# Tuning a minibinder for a DUF721 domain-containing protein

The target is a DUF721 domain-containing protein from Micavibrio aeruginosavorus.

Target sequence: MTGKIFSRKYIMLGRLVTHWADIVGADVADRCHPAELRFRKVPNQKHAEVSLDIAAGSADATLLHYRKDLILERINQIFGEQLVAAIRFVPLVVSEQDRKKRAAALRPRKPLSATQSLELNQLLEKVEDPDIKERLARLGTSILQDRQT

Starting binder: SDSYLERLARGGSLASETARGLIEAYRRRSIELVRVLLRLARFRADRREFRIVAYAAEIRLEELEAEQ

Predicted structure:
């Protein structure tokens, strides 16, 4: 089982990585990744069952769990057959800096104070292009909210 | 042409977004937009990446104002 299964596993993982945003959704694709394909022998079955381990944080795993059937369908469409039968969620292996960044991202953001809002609005007052003004307002809001960490 | 500002602009941080905004503002030759990006970077001048964007914005603003 070693040579052929080992090569197939890494080819399959490579394809999952290539299409990852389409599989799980662009909103979460940068916060999780396919970690492992597991092949388990099942009594009375000709072929092993295949499950996918997805490395994700707790909040993202909850969201992905609600998408589970859709994720499986998309994976099996990519492989062209009903190959993967199950998904498991496993913890991310993270550095201390990555833990801080993830914790900040999961934290509810406080709205800007009245003083911060006034400061930002005054800064943008002379920006004439409404699309540029909106983008800068969103950026400025994000920068000011990030100061809370 | 490969500057530190351009490398920072390729990243995914808020400082990277601010750097991309500065590059675009300068490409447009807009004194007002460069001033806005300078002030946005100064909101987080406690962070090195934002200080770098602020320094880059100051240089660019000075150049554009000298052309007036």

Every complex described here is a computer model, and every binding outcome is a prediction rather than a measurement.

## Design 1

E6L+I23Q+I52W leaves computed binding about level. The binder shifts its pose, but these positions, in helices 1, 2 and 4, have no lasting target contact before or after. The starting binder remains the working design.

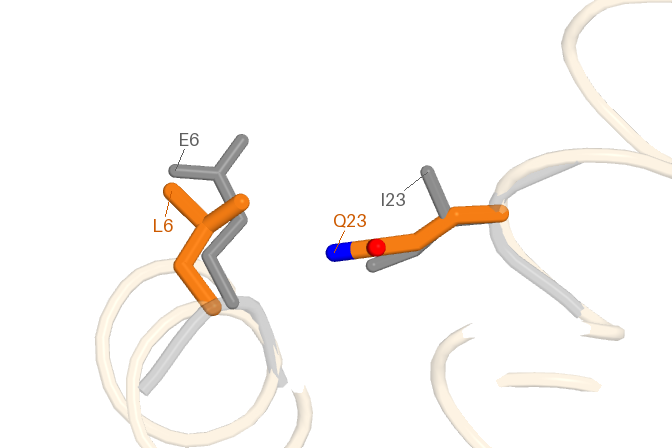
I23Q and E6L, with no target residue close enough to draw; close-ups show old side chains in gray, new ones in orange and target residues in blue. In every panel, a dashed line is a polar contact in that particular model; the text counts only contacts that most of the models share.

## Design 2

E17Y+E32A+R44M is predicted to weaken binding greatly. In helix 2, Y17 only grazes target L139, where glutamate nestled. In helix 3, A32 loses a faint contact with target K126. M44 still lies against target I143 and R147 but, being uncharged, gives up arginine's salt bridge to target D146. Binder R47 takes over that pairing, apparently without making up for the losses.

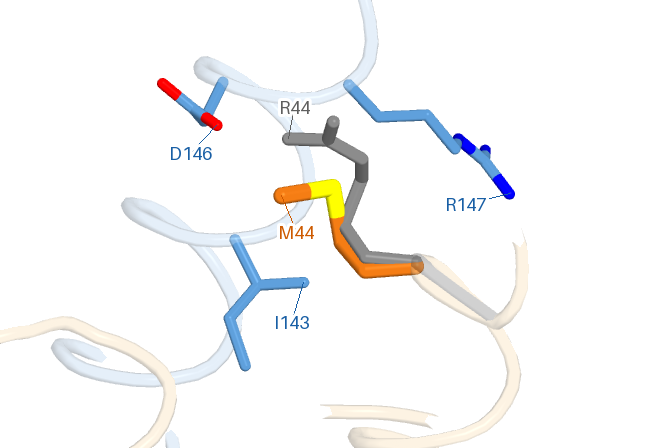
R44M beside target I143, D146 and R147.

## Design 3

T18E+R28F+L33I is strongly disfavored by the calculation, which finds no reliable placement for the binder. Removing R28 from near target R135 should relieve repulsion. However, T18E adds charge beside the hydrophobic target L139 and I143, and L33I reshapes a helix 3 contact with target V127 and I132. Either could contribute.

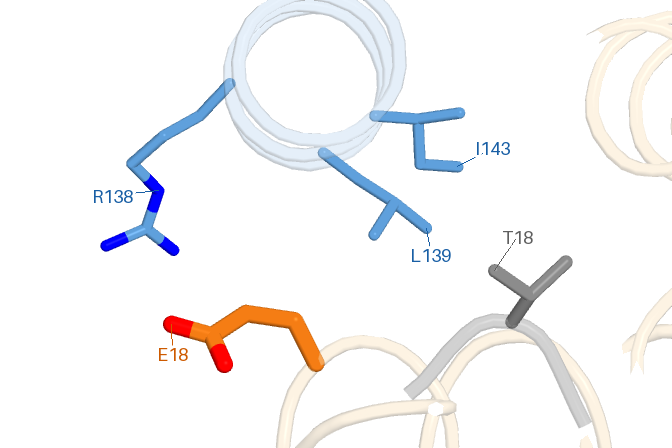
T18E near target R138, L139 and I143.

## Design 4

With L33K+R39Y+R44F, computed binding drops steeply and the pose becomes uncertain. All three alter helix 3 contacts. Lysine brings charge to the nonpolar site at target V127 and I132, tyrosine replaces an arginine resting on target L123, and phenylalanine cannot form a salt bridge with target D146. Their separate costs are unknown.

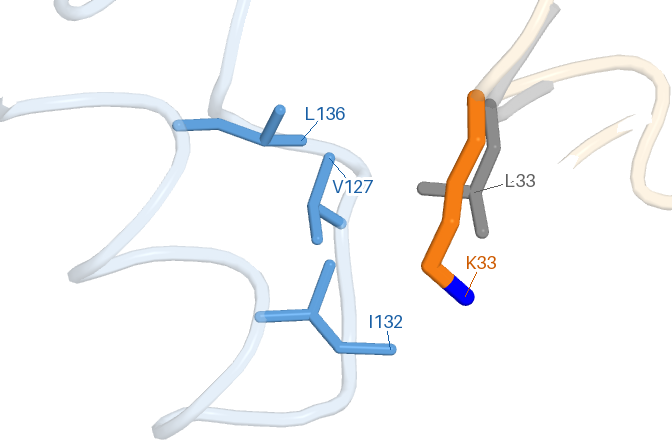
L33K near target V127, I132 and L136.

## Design 5

The predicted effect of D2E+Y4E+R28S is roughly neutral. Positions 2 and 4 stay off the interface as the pose moves. Serine removes the positive charge near target R135, so that repulsion seems a minor liability.

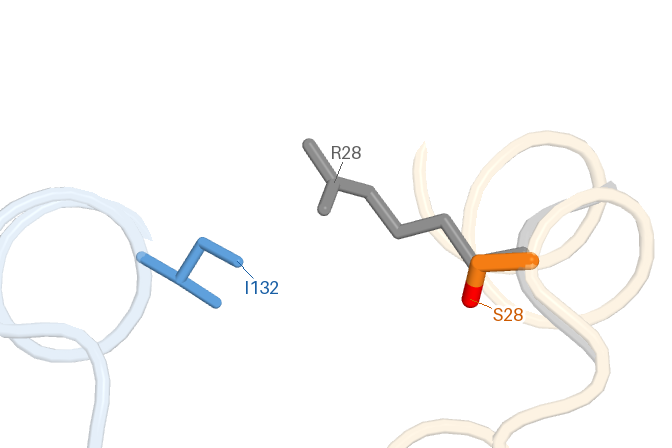
R28S near target I132.

## Design 6

E32D+F43A+R44M is predicted to weaken binding. Alanine keeps the backbone hydrogen bond to target R147 but loses the ring's contacts with target E119, L123, I143 and L144. M44 again lacks the salt bridge to target D146. D32 settles against target K126, and the shifted pose gives binder V36 and L40 new contacts, but these apparently do not compensate.

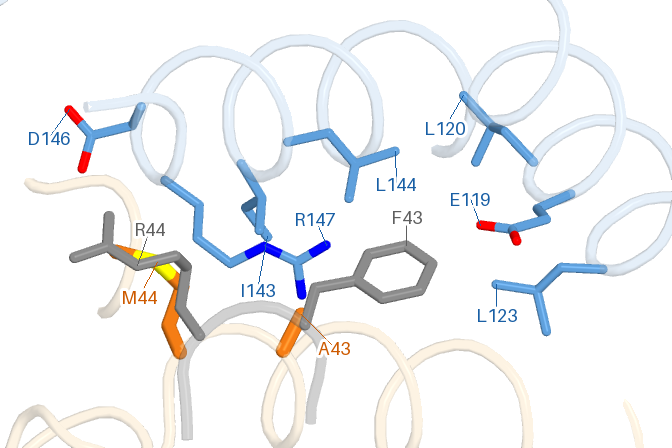
F43A and R44M among target E119, L123, I143, L144, D146 and R147.

## Design 7

Computed binding goes up with D2A+E49P+I52W, which becomes the working design. The pose changes, yet none of these residues holds a consistent target contact, so contacts do not explain the gain. Removing acidic groups or stiffening the start of helix 4 with proline might help.

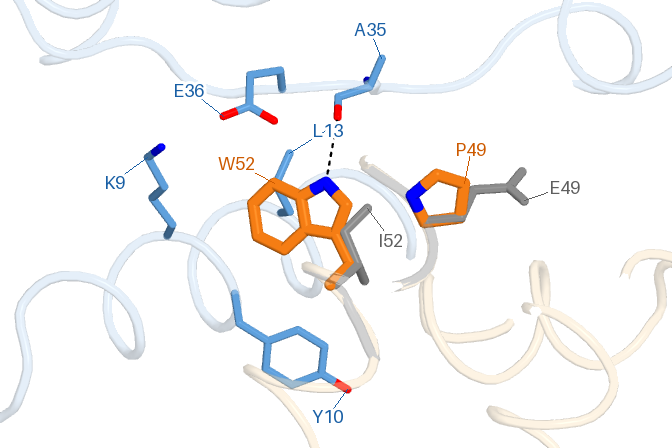
I52W and E49P near target Y10, L13, A35 and E36.

## Design 8

I23Q+F43Y+R48I has a negative predicted effect. Y43 retains the ring contacts with target E119, I143 and L144, but the backbone hydrogen bond to target R147 disappears; accommodating the extra hydroxyl may displace the residue. In helix 4, I48 trades arginine's glancing contact with target A35 for packing against target H33. Q23 stays clear of the target.

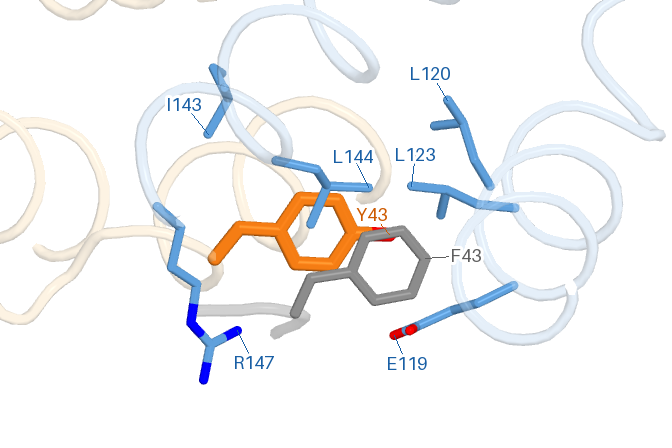
F43Y among target E119, I143, L144 and R147.

## Design 9

L33I alone lowers computed binding. Leucine reaches both target V127 and I132, whereas isoleucine keeps only I132. The binder shifts, bringing its V36 against target L136 and its L40 against target G140, without recovering the loss. Isoleucine is similarly hydrophobic but branches nearer the backbone, which suggests that shape matters here.

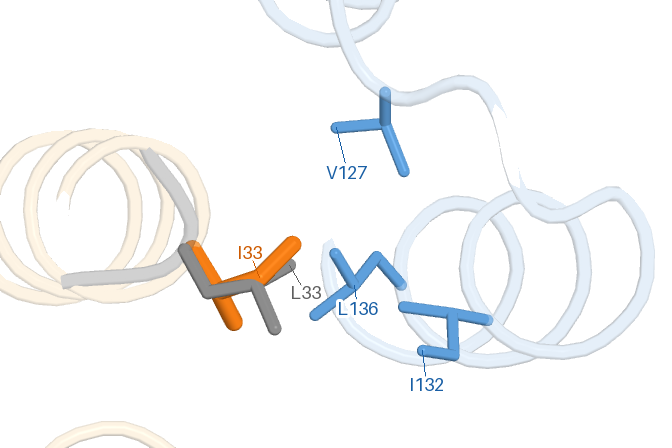
L33I beside target V127, I132 and L136.

## Design 10

I23Q by itself makes little difference to predicted binding. Although the pose shifts, neither side chain engages the target, consistent with a position that tolerates a polar residue.

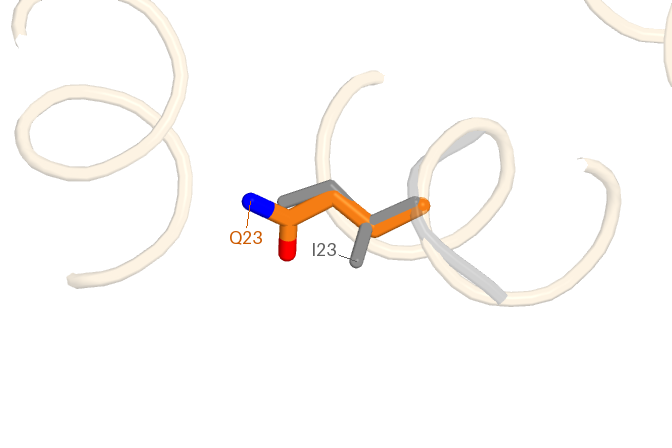
I23Q, with no target residue close enough to draw.

## Design 11

The calculation heavily disfavors L40W+Y55I+I59N. L40 sits against target L123 and L139; tryptophan also reaches target L120, L124, G140 and I143, and hydrogen-bonds to the backbone of target L136. The pose moves, with binder V36 leaving target L123 for L136 and binder R39 pairing with target E119.

More contact need not mean a better fit, and the large ring may wedge the helices apart. The helix 4 substitutions could also be responsible, although neither position contacts the target steadily here.

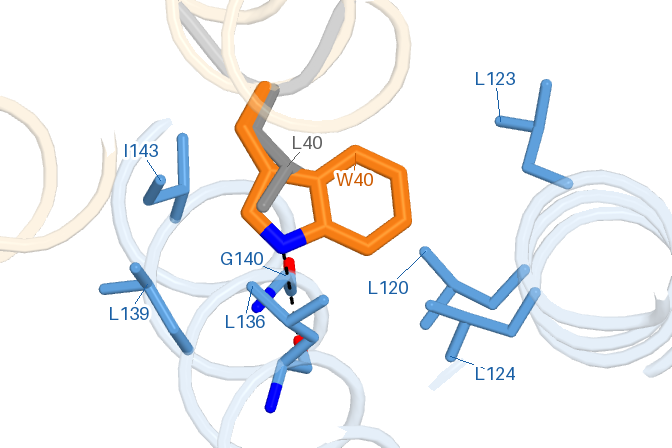
L40W among target L120, L123, L124, L136, L139, G140 and I143.

## Design 12

E17R+I23Q+E32L is predicted to strengthen binding and becomes the working design. L32 keeps glutamate's contact with target K126 and adds V127, plausibly extending the hydrophobic patch beside binder L33. R17 rests on target L139 as glutamate did, while the shifted pose takes binder L37 off target L136. Since I23Q was neutral alone, the other substitutions probably supply the gain, in unknown shares.

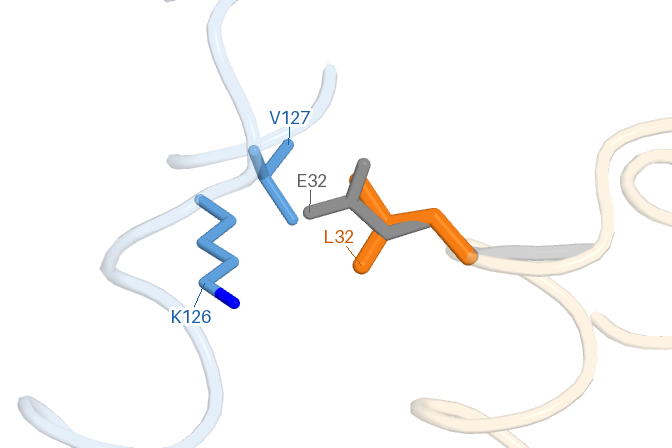
E32L beside target K126 and V127.

## Design 13

For T18K+R20I+Y26V, the predicted effect is strongly negative, and no dependable pose emerges. Of these helix 2 residues, only T18 brushed the target, at L139 and I143. As in design 3, a charge beside those nonpolar residues may be unwelcome, though the other substitutions could disturb the binder's fold.

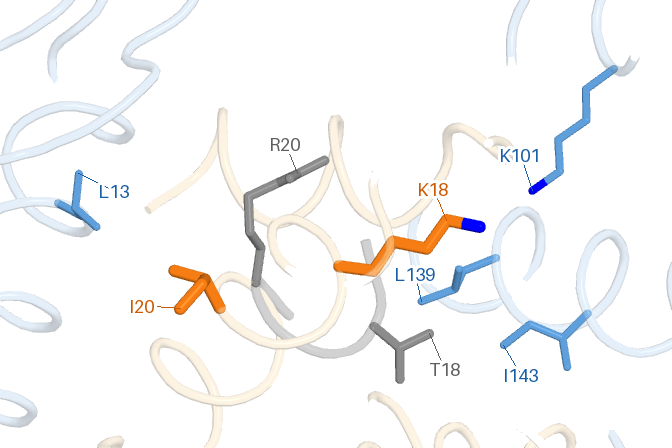
R20I and T18K near target L13, K101, L139 and I143.

## Design 14

Computed binding falls sharply with E6A+A25E+V36A, leaving the binder without a trustworthy pose. V36 nestled against target L123 and L136, where the smaller alanine could leave a gap. Positions 6 and 25 had no regular target contact, but an effect on folding remains possible.

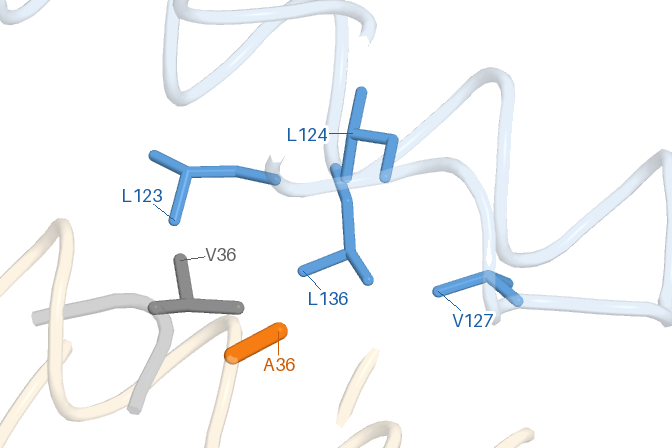
V36A near target L123, L124, V127 and L136.

## Design 15

E6L alone is strongly favored by the calculation and gives the new working design. L6 itself stays off the target, but the pose changes: binder S16 hydrogen-bonds to the backbone of target V17, and binder A19 meets target V17 and T18. The benefit therefore looks indirect, perhaps through how helix 1 settles within the binder. E6L was also part of the neutral design 1, so its value may depend on the surrounding sequence.

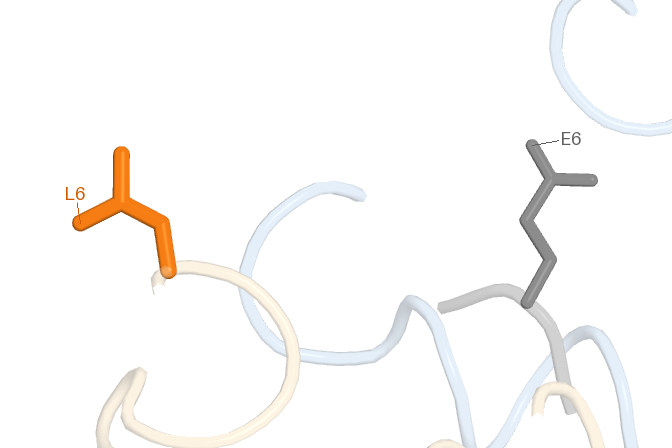
E6L, with no target residue close enough to draw.

## Design 16

L37F+E58M+I59W is predicted to weaken binding substantially. F37 contacts target L136 just as leucine does in the working design, and position 58 stays off the interface. W59 abandons isoleucine's site at target S7 and I11 for G14 and T18. The binder moves, and although its V36 gains target L136, its S16 and A19 lose their contacts. Added bulk may be dislodging helix 2.

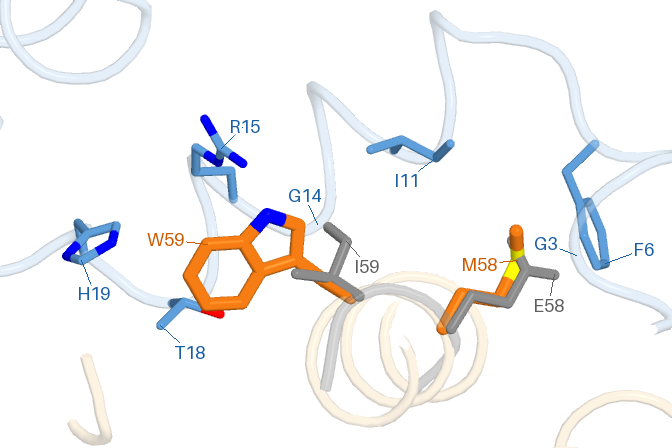
I59W and E58M near target I11, G14, R15 and T18.

## The resulting binder

Design 15 is the best overall, with far stronger predicted binding than the start and a confidently modeled interface. It carries D2A+E6L+E17R+I23Q+E32L+E49P+I52W.

Final binder: SASYLLRLARGGSLASRTARGLQEAYRRRSILLVRVLLRLARFRADRRPFRWVAYAAEIRLEELEAEQ

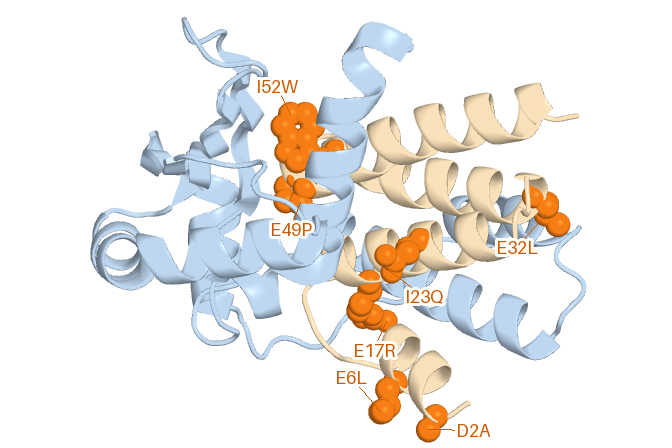
The final complex, with the target in pale blue, the binder in pale orange and side chains that differ from the start as orange spheres.

## What the predictions favor

The predictions favor a hydrophobic face on binder helix 3, with L32, L33, V36, L37 and L40 covering target L123, V127, I132, L136 and L139. Leucine at 33 has the most direct support. Further along, F43 provides a ring against target I143 and L144, and R44 a positive charge for target D146. Helix 2 borders this patch with L14 and R17.

In the final model, binder S16, A19, P49 and V53 gather around target V17. W52 lies against target Y10, L13 and A35, while Y55 and I59 cover target Y10 and I11. This surface appears to suit compact side chains around the aromatic ones. Away from the interface, leucine is favored at binder position 6.

The predictions argue against isoleucine at binder position 33. More tentatively, because these changes came in groups, they discourage charge at 18 or 33, shrinking 36 or 43, tyrosine at 43, losing the charge at 44, and bulky rings at 37, 40 or 59.